The target is elongation factor P hydroxylase from Gammaproteobacteria.

Target sequence: MNARFLEKTFHDVFFSAYNTVLKGGFEEPFYLAQDPQGISQIQYRYDYPSSALHEVSHWCVAGPQRRQQDDFGYWYAEDGRSLEQQKEFEKFEVQPQAYECLLHWSCGMRFDVSVDNLALPDYDASPFRNAVLQRALELIENGIPERVLAYATALYVNHYQAPAASLLSHLRECHENYCR

Starting binder sequence: MYNVVRLSDGSKIIYAYNEKGEEVVALLFKTDDGKLLLEIKRYNPEDDKQEEKTIEVKNLEEAIKYVKEFLKKQ

This is the structural model for those sequences.
């Protein structure tokens, strides 16, 4: 997967409506609410497609007020979380990582949850992974929020060169295959 | 505010939102029998449900009109 593809598709869908760009080349992810030209930037790590989609997913959770504020991203905010801090982190991460799951599958990327915590080397991520996958299924069956749906549709059609109307059946198939 | 995204399959995404952060997404596409359909969707986070309406339209201009009207519904 090419990160430029993700950027071009994001700009096609969102630049004119949200005055926002998806931009790589950074050592650490960051949401810059307003650059010197007045443009918002979703900054992702280097040229990593998974970092780009992770940051877009958090942006899709963010409401209008949060999009007016700089943000360092929750999962990079603190390494070495205690067990209790890790469980709180995961509660906030279910929704954006479920969005990320759908976006990965929309452009042929594999998905796995992000739980990096060096302070807990034996931590079992299975309950968190199950919660994320269950939330992804709920989104597929009940409805996908508008920004995620718009981006997923554009990614899917551009990547697979498939009819836009087949996106949901594709996502159901991906979910079934993952859970086998 | 709105945007129209032209896709390689000939369909179009119409995405719109207002200052309150309410959002609507629609897909404009041709059926095999030549009809131009507009499928409009709005997600309600409070009950985790999606409102959907499908209508036949004459052209893109009419499709945009319906998307804007759907966004204004309470």
């Amino acid at each position: 997967m090419n990160a430029r593809f993700l950027e071009k598709t994001f700009h096609d869908v969102f630049f004119s409506a949200y005055n926002t760009v998806l931009k790589g080349g950074f050592e650490e992810p960051f949401y810059l609410a307003q650059d010197p030209q007045g443009i918002s930037q979703i900054q992702y790590r280097y040229d990593y497609p998974s970092s780009a989609l992770h940051e877009v997913s958090h942006w899709c959770v963010a409401g209008p007020q949060r999009r007016q504020q700089d943000d360092f991203g929750y999962w990079y905010a603190e390494d070495g979380r205690s067990l209790e801090q890790q469980k709180e982190f995961e509660k906030f991460e279910v929704q954006p990582q479920a969005y990320e799951c759908l976006l990965h599958w929309s452009c042929g990327m594999r998905f796995d949850v992000s739980v990096d915590n060096l302070a807990l080397p034996d931590y079992d991520a299975s309950p968190f992974r199950n919660a994320v996958l269950q939330r992804a299924l709920e989104l597929i069956e009940n409805g996908i929020p508008e920004r995620v749906l718009a981006y997923a549709t554009a990614l899917y059609v551009n990547h697979y060169q498939a009819p836009a109307a087949s996106l949901l059946s594709h996502l159901r198939e991906c979910h079934e295959n993952y859970c086998r | 505010m709105y945007n129209v995204v032209r896709l390689s399959d000939g369909s179009k995404i119409i995405y719109a939102y207002n200052e309150k952060g309410e959002e609507v997404v629609a897909l404009l596409f041709k059926t095999d029998d030549g009809k131009l359909l507009l499928e409009i969707k709005r997600y309600n986070p409070e009950d985790d449900k999606q409102e959907e309406k499908t209508i036949e339209v004459k052209n893109l201009e009419e499709a945009i009109k319906y998307v804007k009207e759907f966004l204004k519904k309470q």

Nothing here has been tested at the bench: all structures and all effects on binding are computed predictions.

The first candidate edits the binder from L to V at position 7 and Q to R at position 50. In the starting design, our initial reference, L7 rests against target A154 and V157, while Q50 touches target G143 and hydrogen bonds to the backbone of N142 and I144. The candidate scores far below the reference, and no reliable bound arrangement emerges. Valine may fall short of the hydrophobic patch, or arginine may fit the target loop poorly.

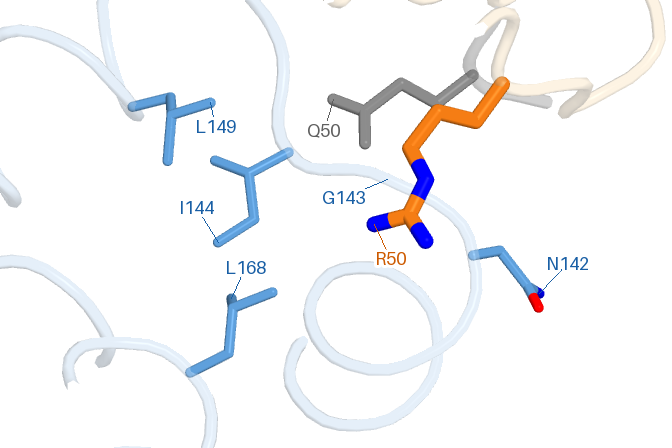
Q to R at position 50 near target N142, G143 and I144, with the old side chain gray, the new one orange and target residues blue. Here and below, any dashes link polar atoms that lie close in one sampled model; a bond that most other predictions lack is treated as absent in the text.

Next come E to H at position 23 and K to H at position 49. Binder E23 hydrogen bonds to target Y18 and forms a salt bridge with R147, despite the nearby negative charge of E146; binder K49 only grazes target N142. This pair ranks far lower, leaving the binder's placement uncertain. Histidine cannot reproduce the salt bridge, a plausible cause, although the edits are not separated.

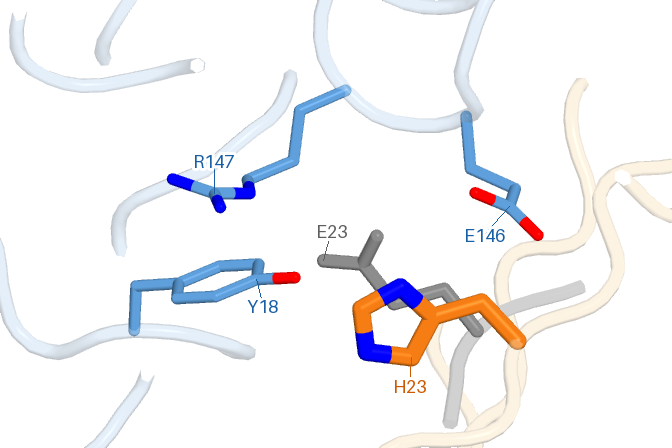
E to H at position 23, with target Y18, E146 and R147.

On the binder's second strand, a candidate combines Y to F at position 15 with Y to F at position 17. Y15 hydrogen bonds to target Y18 and contacts E146 and R147; Y17 lies against target A17 and Y18 and hydrogen bonds to the A17 backbone. The pair is predicted to be beneficial and becomes the reference. Binder F15 now meets target Y18 and A150, and F17 keeps its nonpolar contacts. The hydroxyl bonds disappear, as does the backbone bond from binder Q50 to target N142. Perhaps the hydroxyls did not repay the cost of shedding water.

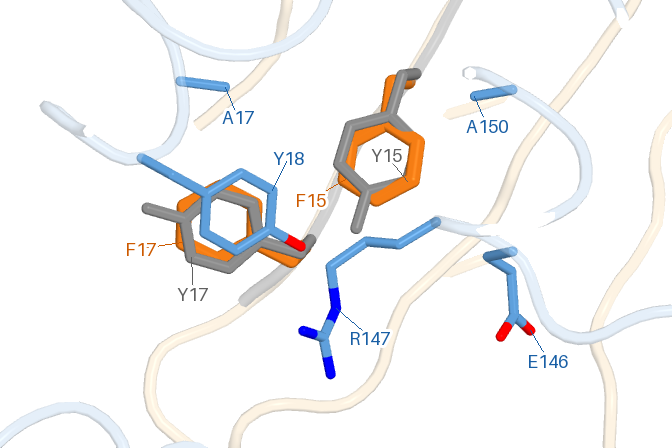
Y to F at positions 15 and 17, with target A17, Y18, E146, R147 and A150.

The same strand takes I to L at position 13, where the reference's isoleucine touches target A150. The candidate ranks higher, and the edit is carried forward. L13 reaches target V13 and T153 as well as A150, and the binder gains contacts elsewhere, including a hydrogen bond from S8 to the backbone of target V157. Leucine is the same size as isoleucine but branches farther from the backbone, so shape probably explains the gain.

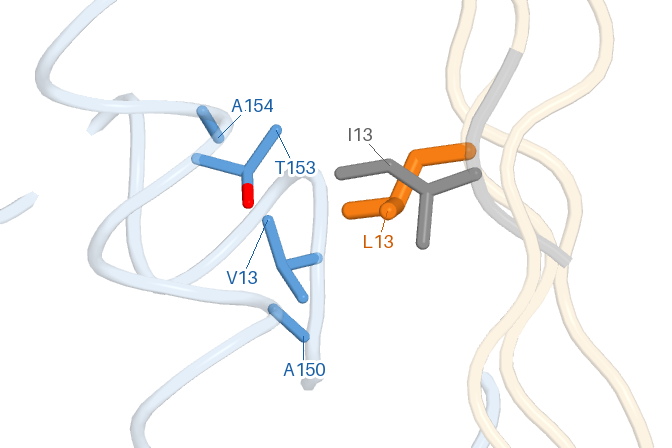
I to L at position 13, with target V13, A150, T153 and A154.

T to D at position 31 alters a third-strand residue that has no lasting contact with the target. The edit is predicted to be neutral and is not kept. D31 also stays clear of the target, which likely explains the tolerance, though binder L13 loses touch with target V13 and binder F15 with A150.

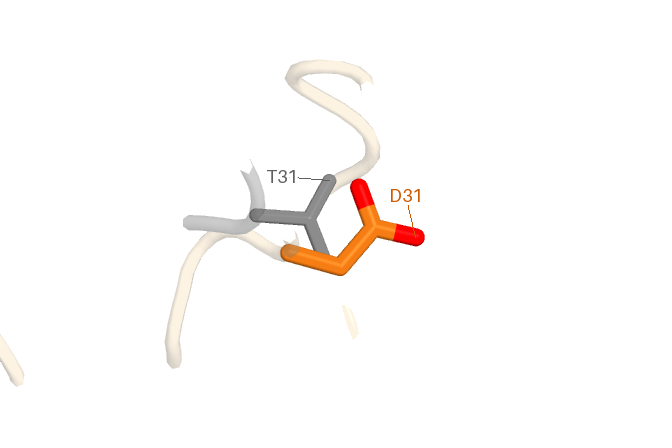
T to D at position 31, with no target residue near enough to draw.

Another candidate pairs N to E at position 3 with Y to F at position 43. Binder N3 hydrogen bonds to target S16 and the backbone of D12 and V13. Binder Y43 lies along target G143 to P145, bonding to R135 through its hydroxyl and to E146 through its backbone. The pair is predicted to be strongly deleterious. F43 gives up only the R135 bond, while E3 trades the bonds to D12 and V13 for one to the A17 backbone. Glutamate lacks asparagine's hydrogen-donating amide and may sit poorly among backbone carbonyls.

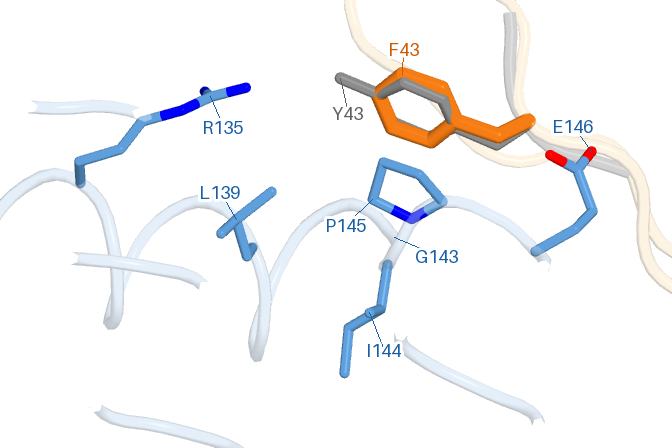
Y to F at position 43, with target R135 and G143 through E146.

Now take F to Q at position 15 and L to V at position 27. In the reference, binder F15 nestles among target Y18, E146, R147 and A150, and L27 touches target A164. The candidate scores below the reference. V27 still reaches A164, but Q15 only skims the surface, and binder N3 and V5 lose contacts with the target's first helix. A flexible polar chain is probably a poor substitute for the ring, though the shorter valine may contribute.

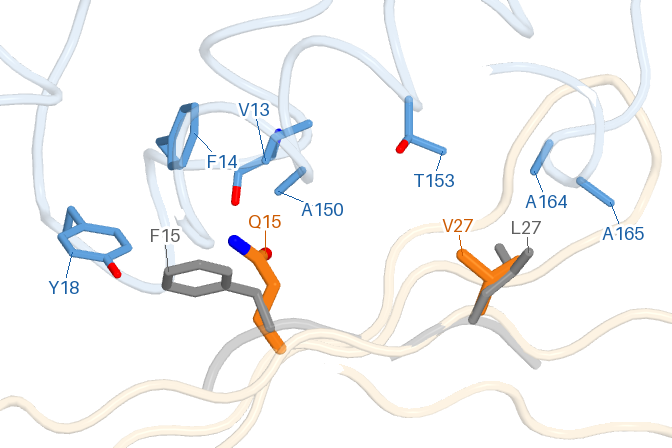
F to Q at position 15 and L to V at position 27, with target V13, F14, Y18, A150 and A164.

Y to F at position 43 returns, this time with K to Y at position 49. Binder Y43 links to target R135 and the stretch from G143 to E146, while K49 brushes N142. The candidate ranks level with the reference, which stays. F43 again loses just the R135 bond, and Y49 remains peripheral. The hydroxyl at position 43 thus seems dispensable, making glutamate at position 3 the likelier cause of the earlier drop.

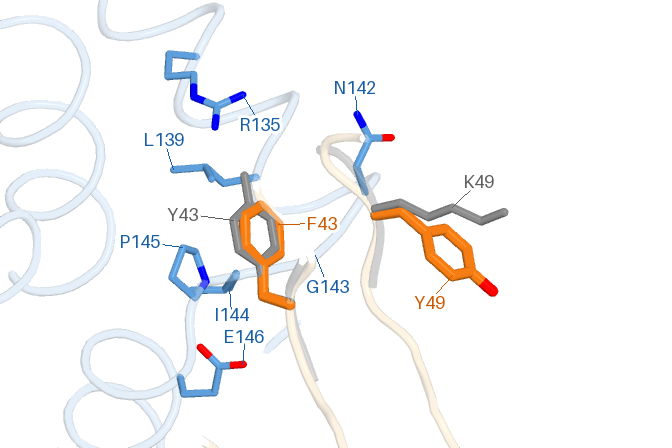
Y to F at position 43 and K to Y at position 49, with target R135 and N142 through E146.

Two binder acids change together: D to N at position 9 and E to A at position 23. D9, in a loop, contacts target V157 and P163 and hydrogen bonds to the A164 backbone; E23 engages target Y18 and R147. These edits are predicted to destabilize the complex. N9 retains only V157 and A23 only E146, and binder Y43 loses its bond to target R135. New contacts from binder S8 and K41 apparently cannot make up for the missing polar anchors.

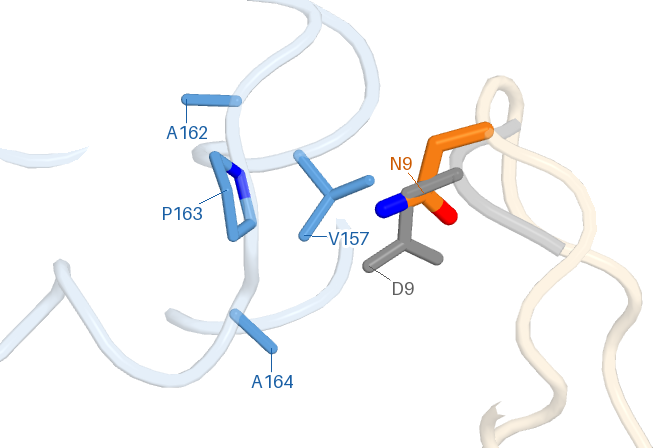
D to N at position 9, with target V157, A162, P163 and A164.

L to I at position 27 reshapes the third-strand side chain that touches target A164. The candidate scores about the same, and the reference is unchanged. I27 keeps that contact, suggesting that either branching pattern can cover this small hydrophobic spot.

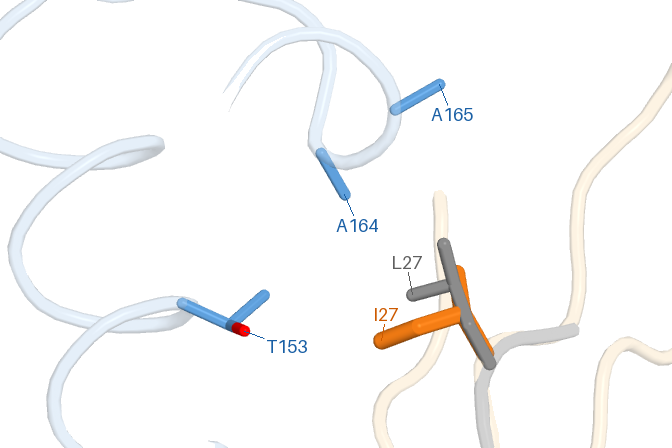
L to I at position 27, with target T153, A164 and A165.

The following candidate carries N to V at position 3 and S to R at position 8. Binder N3 bonds to target D12, V13 and S16, and S8 to target N158 and the backbone of V157. It ranks far below the reference. V3 leans on target S16 and A17, and R8 on N158, but neither keeps its hydrogen bonds. Both sites may need short polar side chains, though the loss cannot be divided between them.

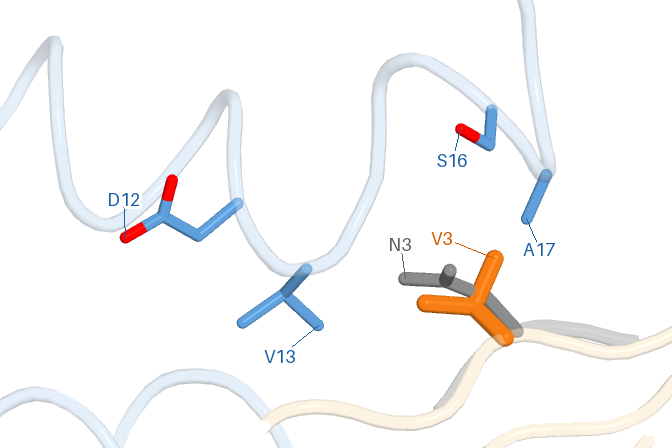
N to V at position 3, with target D12, V13, S16 and A17.

Consider V to D at position 25 with K to P at position 41. Binder V25 sits against target E146, L149 and A150, while K41, on the fourth strand, lightly touches E146, L149 and L168. The predicted effect is severely deleterious, with no dependable pose for the complex. Aspartate would put a negative charge on a largely nonpolar patch beside E146, and proline could disrupt the binder's sheet; either might suffice.

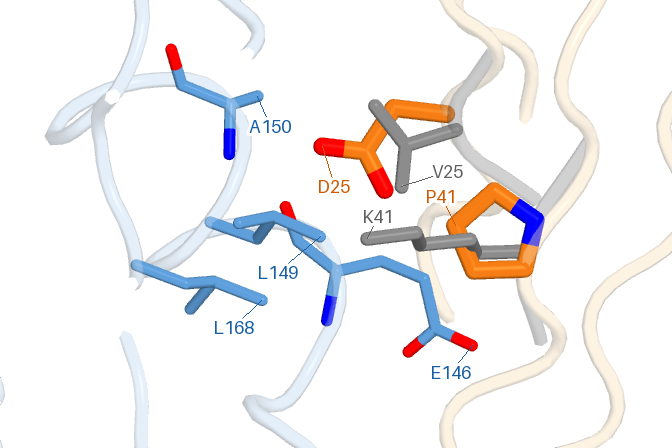
V to D at position 25 and K to P at position 41, overlaid on the reference's pose, with target E146, L149, A150 and L168.

K to F at position 41 is tried alone, replacing the lysine that skirts target E146, L149 and L168. The candidate scores below the reference. F41 does settle against L149, so the contacts do not explain the decline. The lysine's charge may be useful near E146.

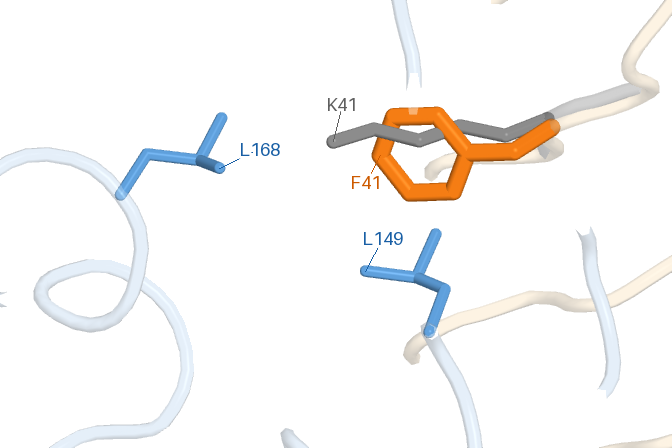
K to F at position 41, with target L149 and L168.

A further candidate joins L to P at position 27 and D to H at position 48. Binder L27 contacts target A164; D48 forms a salt bridge with target R135 and a hydrogen bond with N142, close to the like-charged E138. The pair is predicted to destabilize the complex greatly. P27 falls out of contact, H48 only brushes R135 and N142, and binder L13 loses target V13. Both the missing salt bridge and a proline within the third strand are plausible causes.

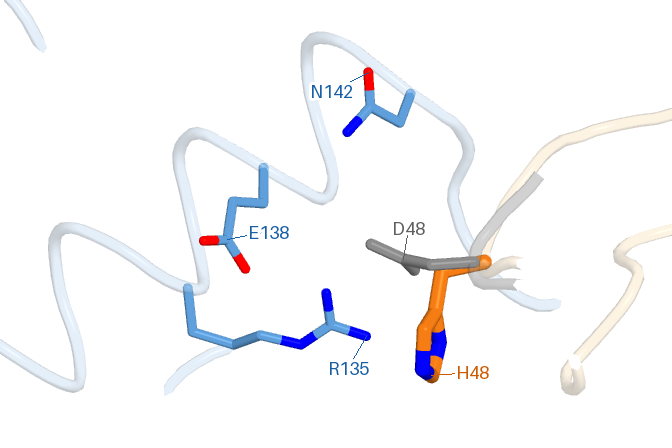
D to H at position 48, with target R135, E138 and N142.

Then come D to V at position 9 and Y to M at position 43. Binder D9 bonds to the backbone of target A164, and the Y43 ring covers target G143 to P145. The candidate ranks much lower, and its position on the target cannot be trusted. Valine's side chain cannot hydrogen bond, and methionine lacks the flat ring shared by tyrosine and phenylalanine, so either site could be responsible.

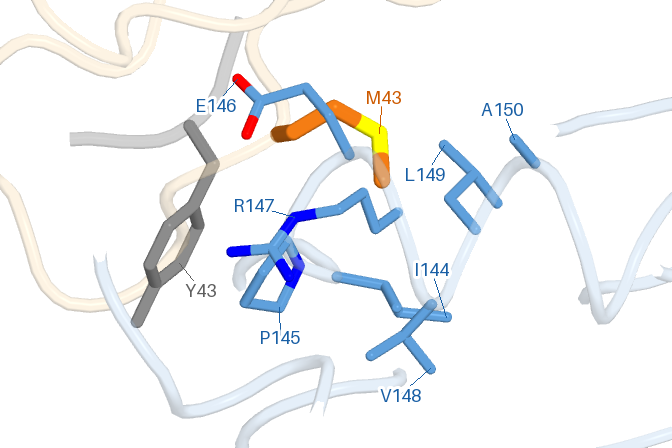
Y to M at position 43, overlaid on the reference's pose, with target I144 through A150.

F to P at position 17 is combined with K to L at position 68. Binder F17 rests on target A17 and Y18, whereas K68, in the binder's helix, makes no persistent target contact. The pair is predicted to stabilize the complex and becomes the reference. P17 keeps the same partners, and L68 stays off the interface. Binder N3 now nestles against target V13 and F14 and bonds to the S16 backbone instead of its side chain, while binder M1 and F15 lose contacts with target A17 and A150, respectively. Proline may help seat the neighboring strand, or leucine may support the fold; neither is tested alone.

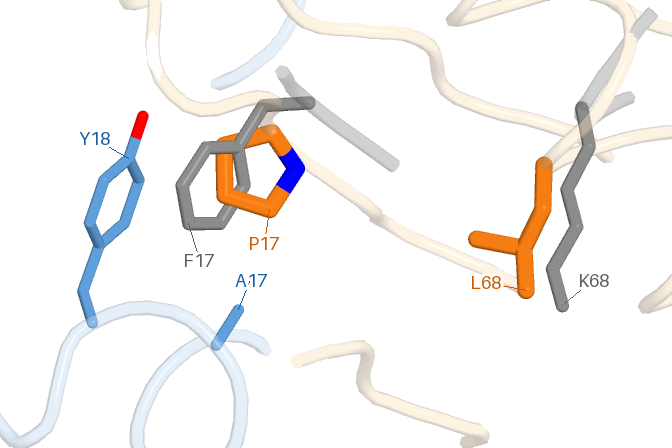
F to P at position 17, with target A17 and Y18.

Against this reference, a candidate makes N to L at position 3 and L to Q at position 27. Binder N3 now hydrogen bonds to the backbone of target D12, S16 and A17, and L27 still touches target A164. It scores far lower and yields no convincing bound structure. Leucine cannot make those bonds, and glutamine brings a polar group to a nonpolar contact, so both may be mismatched.

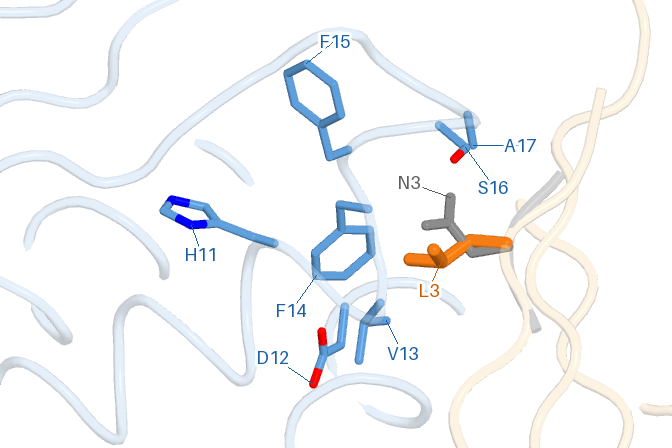
N to L at position 3, overlaid on the reference's pose, with target H11 through A17.

The best design overall carries I to L at position 13, Y to F at position 15, Y to P at position 17 (by way of F) and K to L at position 68. It ranks far above the start, and its interface is predicted with confidence.

Final binder sequence: MYNVVRLSDGSKLIFAPNEKGEEVVALLFKTDDGKLLLEIKRYNPEDDKQEEKTIEVKNLEEAIKYVLEFLKKQ

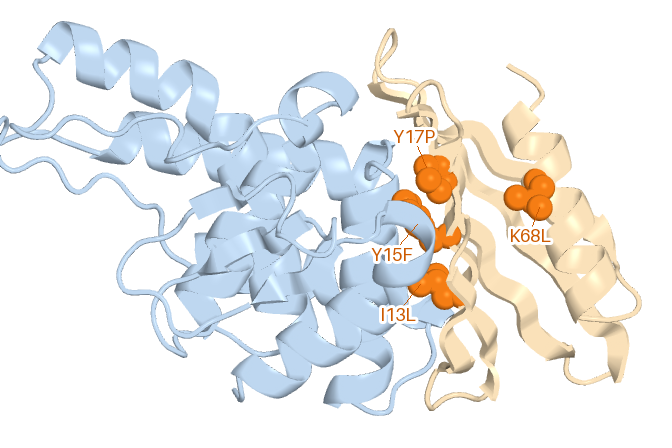
The final complex, with the target pale blue, the binder pale orange and side chains that differ from the start as orange spheres.

For this target, the predictions favor a sheet with a nonpolar center. Binder L13 spans target V13, A150 and T153, F15 sets a ring against Y18 and its neighbors, and V25 covers L149 and A150. Binder V5, L7 and P17 extend that surface, and position 27 accepts leucine or isoleucine against target A164. At position 43, an aromatic ring along target G143 to P145 appears to matter more than its hydroxyl.

Around this center, the predictions favor keeping the binder's polar anchors: N3 against the backbone of the target's first helix, S8 at V157 and N158, D9 at A164, Q50 at I144, and the acids E23 and D48 opposite R147 and R135. They disfavor replacing those anchors, putting polar or charged groups in the center, placing proline at position 27 or 41, and swapping K41 for phenylalanine. Most of these cautions come from paired edits, so the evidence for any one position is weaker than for the overall pattern.